User: What is the target, and how does the starting design sit on it?

Target, a DUF5348 domain-containing protein from Alicyclobacillus: MQRAVLRYLKEYDRWVAEVGEEMFSLHCGEGFELHMGRRKVPCRIEMGRTWYVIMEDIPLVLMQNRTYRISIDL

Starting nanobody: DVQLVESGGGLVHPGGSLRLSCAASGRTSSLYSMGWFRQAPGKDREFVAAISVKEGITYYADSVQGRFTISRDNDKNSVYLQMNSLKPEDTAVYYCAARIGRGLSRRPSGYDYWGRGTQVTVSS

Here is the predicted structure of the unmutated complex.
Amino acid sequence: MQRAVLRYLKEYDRWVAEVGEEMFSLHCGEGFELHMGRRKVPCRIEMGRTWYVIMEDIPLVLMQNRTYRISIDL
Amino acid sequence: DVQLVESGGGLVHPGGSLRLSCAASGRTSSLYSMGWFRQAPGKDREFVAAISVKEGITYYADSVQGRFTISRDNDKNSVYLQMNSLKPEDTAVYYCAARIGRGLSRRPSGYDYWGRGTQVTVSS
């Protein structure tokens, strides 16, 4: 798994993972670990009416105006 | 393999416009993204712009944001760089690059295939 910064691109309606000088758009169904302080929480990104994540079986909508630290296999 | 052929370079006055083209041939179905780099004499090759050929997501260097536009025509396996409001600082050899692997990169090492380049000169 690689450490990345997860960010929303409003122009493309797409969440992307940034790793150094590289950028990777996420696909529906991709898993990652969301960093919440000291804890890493398993998540899967999904697309319904809008993008959301399944975090330990709970659907949540991430805030589009902030970035998140994640670990992901790309 | 993949071959990349650039065209559209030339001499223009400051404030002018040029449109660069890059045609890809060969095993192009494996390409994930294409982009443009440039190299002025005595300088390192620098990132200009890139585009995901499947998703259309674009990436620009700060120095060209708002002046240059990268676009694609997947039917022709081609990408284009529309360069507006050209400045003498834009003078360089412009190289087309293509990447097999997922994602977009601002680094030359992130690209697997390269064209031979086309000269752009912005001068009075």

Expert: The structures and binding changes described here come from a prediction model and its score, not from experiments. Numbering runs sequentially along each chain, without an antibody scheme.

The binder uses two loops. In CDR2, I57 rests against target Y12 and R14, T58 hydrogen-bonds to Y12, and Y59 lies against M23. Binder E55 makes a salt bridge with target R14 and a hydrogen bond to S25.

In CDR3, L104 and R106 pair their backbones with target M23 and E21. Binder R99, R102 and R106 form salt bridges with target E22, E30 and E21, respectively. R102 also leans on target F24 and hydrogen-bonds to the S25 backbone, while binder S105 touches E22 and R107 touches E21.

User: What happens with I57F and G103F in the binder?

Expert: This candidate is far inferior to the starting design by the score. Both mutations add an aromatic ring, one where I57 meets target Y12 and R14, the other where G103 grazes target M23 and F24. The model cannot place the binder reliably, so the new contacts are unknown.

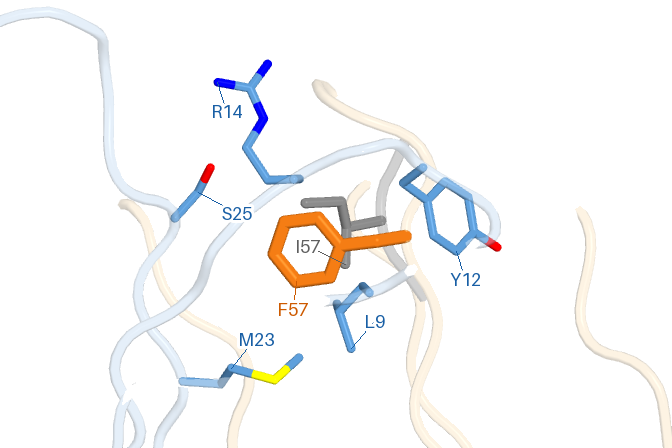
I57F near target Y12 and R14, with the old side chain in gray, the new one in orange and target residues in blue. The close-ups each come from a single predicted structure, whose polar contacts are dashed; some don't hold up in repeat predictions, and the text doesn't count them.

User: And G103F alone?

Expert: It is also far inferior by the score, again without a dependable binding mode. This mutation therefore suffices to spoil the prediction. Glycine has no side chain and allows unusual backbone angles, so CDR3 probably needs its small size or flexibility beside target M23 and F24.

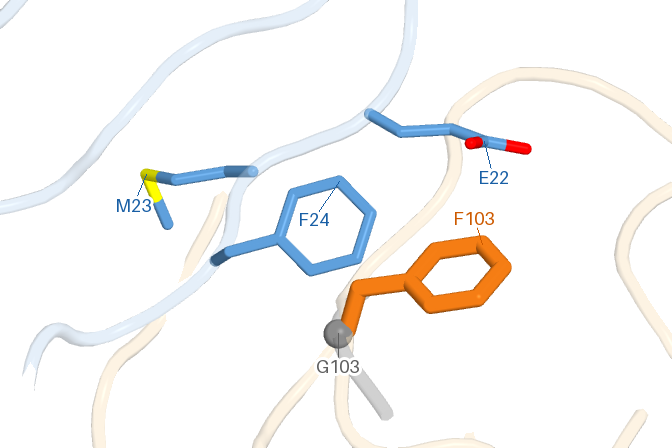
G103F beside target E22, M23 and F24.

User: How about T58L, R99Y, G103L and G110Q?

Expert: By the score, the combination is far inferior. Its placement is uncertain, but leucine lacks T58's hydroxyl for bonding to target Y12, and tyrosine lacks R99's charge for pairing with E22. Side chains also appear at G103 and at G110, which skims target E22. The result fits a need for glycine at 103, though any of the four could contribute.

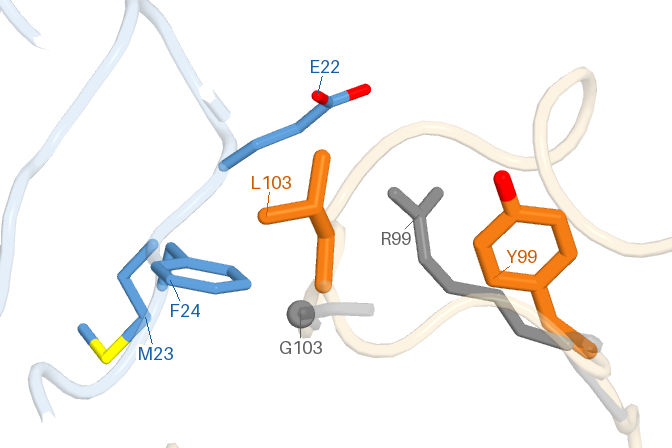
G103L and R99Y with target E22, M23 and F24.

User: What do E55R, I57Y, R102G and R107P do?

Expert: They give a candidate far inferior by the score, with no trustworthy docking. E55R puts a positive charge near target R14, I57Y adds bulk by Y12, and R107P constrains the backbone near E21. R102G deletes the side chain that reaches target F24, S25 and E30. These possible costs cannot be separated.

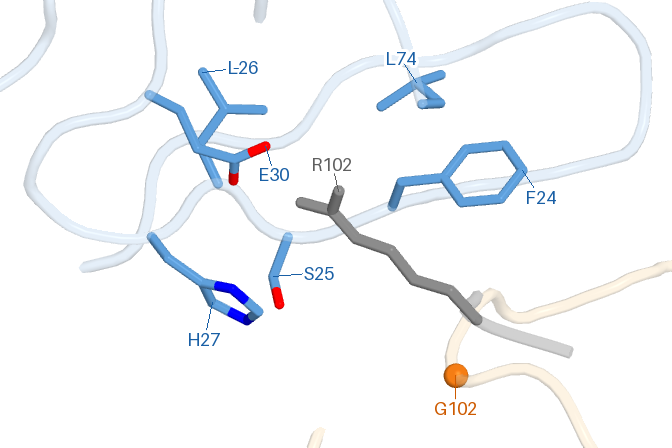
R102G laid onto the earlier design's pose, near target F24, S25 and E30.

User: What if R102G comes with Y32K?

Expert: That pair is far inferior by the score, and its position on the target is unresolved. Y32, in CDR1, only brushes target H27, whereas R102 supplies packing, a hydrogen bond and a salt bridge. Losing the arginine is the likelier cause, though it is not isolated.

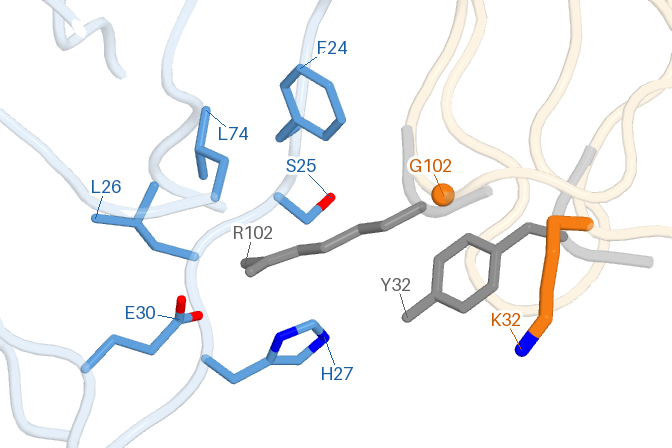
R102G and Y32K with target F24, S25, H27 and E30.

User: How do Y59G and R107K fare?

Expert: The score rates them inferior to the starting design, which remains the current lead. Without its ring, position 59 loses target M23, although binder L104 now leans on that residue. K107 still touches target E21, but binder R106 loses its salt bridge there. Either loss could matter.

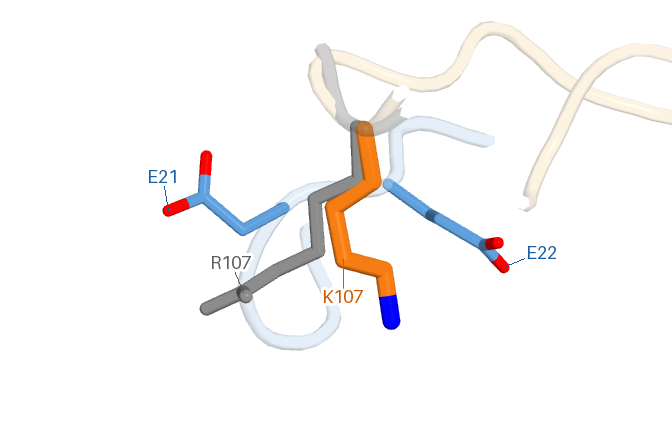
R107K beside target E21 and E22.

User: What about L104I with R107L?

Expert: This candidate is superior by the score and becomes the current lead. I104 keeps the backbone hydrogen bond to target M23 and also nestles against it. L107 still touches target E21, so that contact needs no positive charge. Binder Y59 gains contact with target L9, and R106 with M23. Closer nonpolar packing around M23 may explain the gain, but the two mutations share the credit.

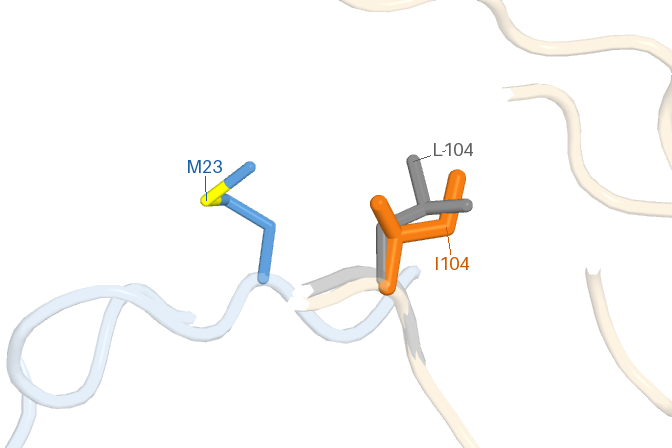
L104I next to target M23.

User: What comes of adding G56H and S105K?

Expert: The result is far inferior to the current lead by the score, and the model finds no convincing arrangement. G56 just reaches target Y12, and S105 sits against target E22. Lysine might seem a good partner for that glutamate, but both mutations enlarge small residues, and crowding could outweigh any attraction.

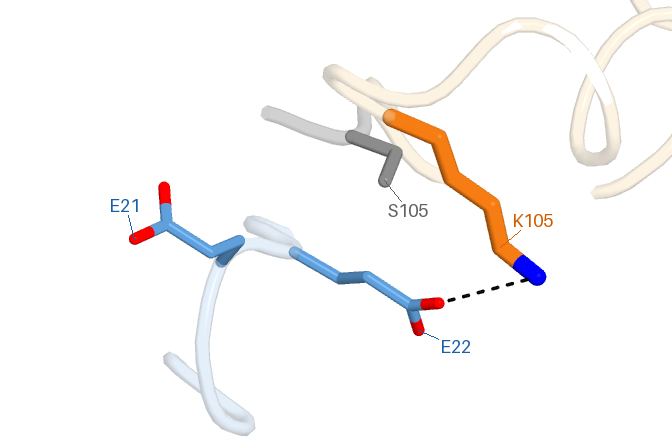
S105K near target E21 and E22.

User: And I57W with R102I?

Expert: By the score, that candidate is far inferior. W57 spreads over target L9, Y12, V16, M23 and S25 but leaves R14. I102 keeps the contact with target F24 while giving up the S25 hydrogen bond and E30 salt bridge. Binder T58 loses its backbone bond to Y12 and Y59 loses L9, though R106 gains a bond to the target G20 backbone. The wider packing apparently cannot replace the lost polar contacts.

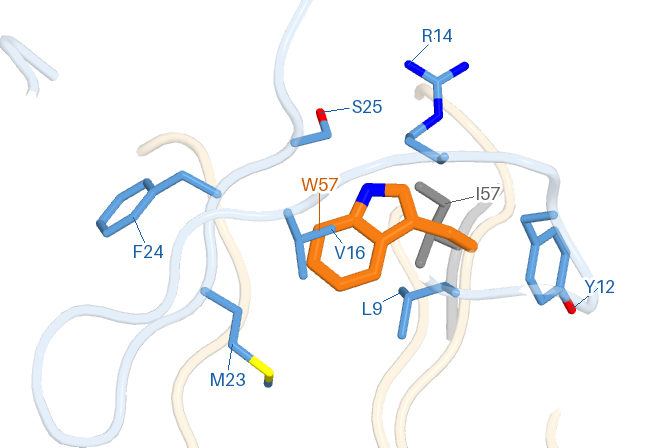
I57W among target L9, Y12, R14, V16, M23 and S25.

User: What does G101R do?

Expert: It is superior by the score and joins L104I and R107L in the current lead. Neither glycine nor arginine at this CDR3 position touches the target consistently, and binder Y59 loses its contact with target L9. The contacts do not explain the gain. An effect on loop shape, or attraction to the nearby acidic surface, is only a guess.

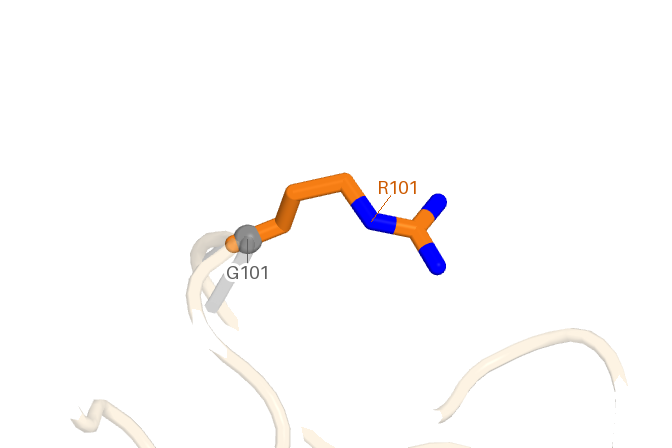
G101R, with no target residue close enough to be drawn.

User: How do E55Y, G56V, I104M and S105K turn out?

Expert: Together they are far inferior by the score, leaving the binding mode undetermined. In the current lead, E55 only skims target R14, S25 and H27, so it has little to lose. However, the mutations add bulk there, at 56 near target Y12 and at 105 near E22, and put a more flexible side chain against M23. Crowding is plausible, but its source is unclear.

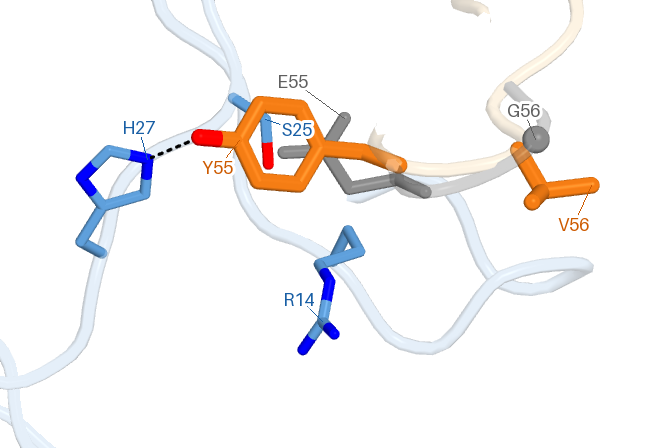
E55Y and G56V near target R14, S25 and H27.

User: What about I57Y by itself?

Expert: The score ranks it inferior to the current lead. Y57 contacts target L9, Y12 and S25 and hydrogen-bonds to the S25 backbone, but leaves R14. Binder E55 gains hydrogen bonds to target S25 and H27, while T58 gains packing against Y12 and loses its backbone bond to it. That bond also disappears in the I57W candidate, suggesting that a large ring shifts CDR2 out of its preferred seat.

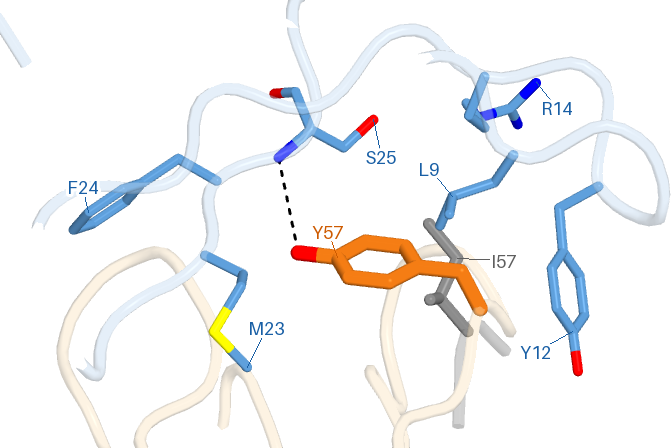
I57Y with target L9, Y12, R14 and S25.

User: What is the effect of R106K?

Expert: It is about level by the score, so the current lead keeps arginine. K106 retains the backbone hydrogen bond with target E21 and the contact with M23, losing only the packing against E21. The backbone pairing probably matters more than which long, positive side chain is present.

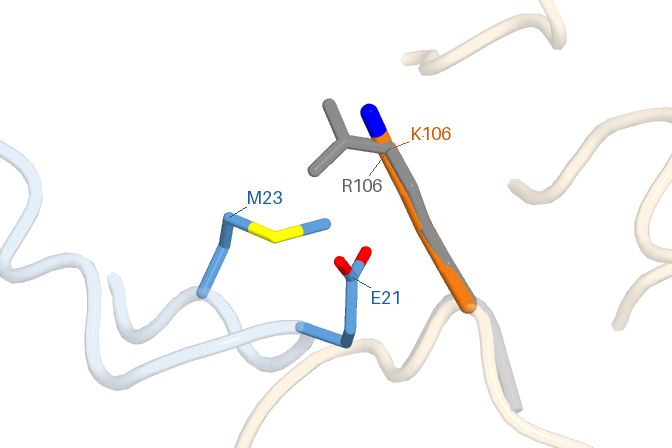
R106K beside target E21 and M23.

User: And R102N with S105N?

Expert: These make the design far inferior by the score, with no reliable placement. Asparagine can hydrogen-bond, but it is neutral and probably too short to reproduce R102's reach across target F24, S25 and E30. N105 also adds bulk beside target E22, so either mutation may be responsible.

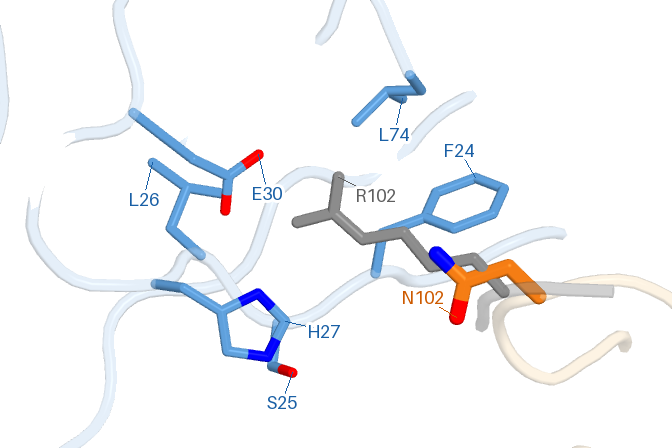
R102N near target F24, S25 and E30.

User: How does S109N compare?

Expert: The score is essentially unchanged, and the mutation is not carried forward. Neither residue at this CDR3 position makes lasting contact with the target, which fits its tolerance of a modest polar swap.

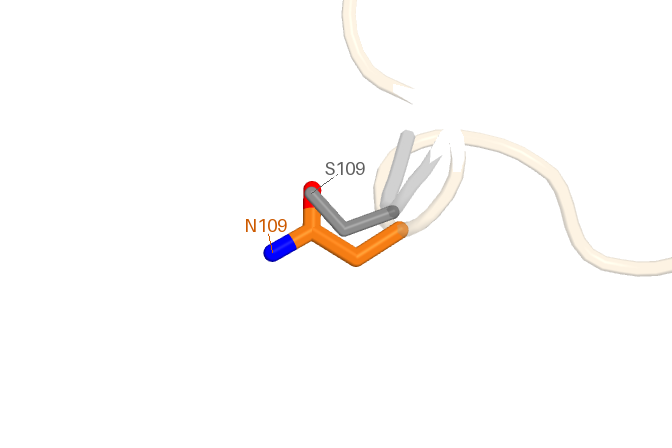
S109N, with no target residue near enough to show.

User: What happens with L31I, Y32D, E55T and T58K?

Expert: This candidate is superior by the score, and all four enter the current lead. CDR1 positions 31 and 32 have no stable target contact before or after. T55 lightly brushes target Y12, R14 and S25. K58 gives up threonine's side-chain hydrogen bond to target Y12 but keeps the backbone one, and binder I57 gains contact with target L9. CDR2 may sit a little more snugly, though no single mutation can be credited.

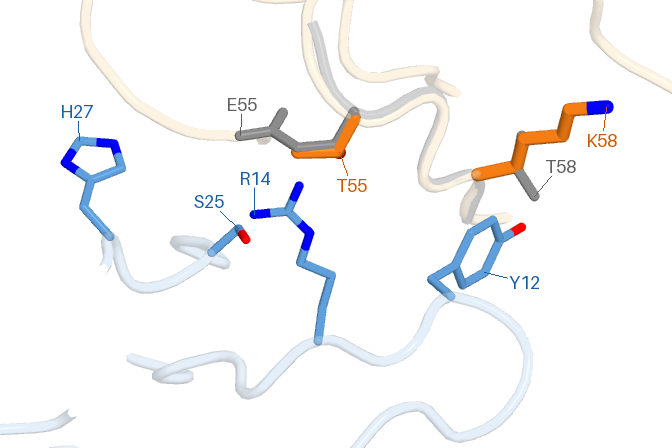
E55T and T58K with target Y12, R14, S25 and H27.

User: What about R102M and I104F?

Expert: By the score, they are far inferior to the current lead, and the model cannot settle the complex. Methionine is long but cannot supply R102's salt bridge to target E30 or its hydrogen bond to S25. Phenylalanine may also be too large where I104 meets target M23.

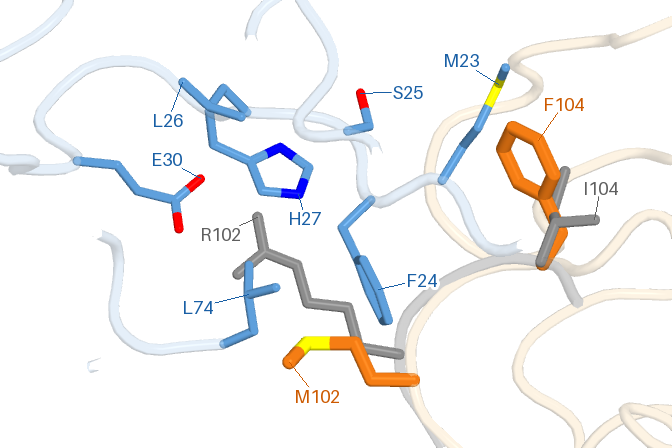
R102M and I104F near target M23, F24, S25 and E30.

User: Which design is best overall?

Expert: The one carrying L31I, Y32D, E55T, T58K, G101R, L104I and R107L. It is far superior to the start by the score, and its interface is predicted with confidence.

Final sequence: DVQLVESGGGLVHPGGSLRLSCAASGRTSSIDSMGWFRQAPGKDREFVAAISVKTGIKYYADSVQGRFTISRDNDKNSVYLQMNSLKPEDTAVYYCAARIRRGISRLPSGYDYWGRGTQVTVSS

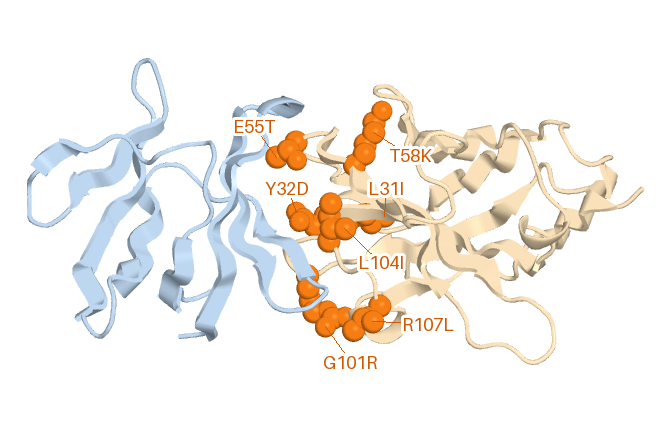
The whole final complex, with the target in pale blue, the binder in pale orange and side chains that differ from the start as orange spheres.

User: What does this target want from a binder?

Expert: The predictions favor a CDR3 that pairs backbones with target E21 and M23 through positions 106 and 104, and brings positive charge to the glutamates. Binder R99 meets E22, and R106 meets E21, although lysine serves about equally at 106. R102 spans target F24, S25 and E30. Every candidate replacing it is far inferior, though each carries other mutations too.

They also favor moderately sized nonpolar side chains: I104 against target M23, L107 against E21, and I57 against L9, Y12 and R14. Binder Y59 adds a ring against M23, while position 58 holds Y12 through a backbone bond that either threonine or lysine can make. Arginine is preferred to glycine at 101, for reasons the contacts leave open.

The clearest things to avoid are bulk at binder G103 and a large aromatic ring at 57. Enlarging G56 or S105 also looks unfavorable, but that evidence comes only from combinations. Extra contacts do not appear to raise predicted binding when they cost the backbone bond to target Y12.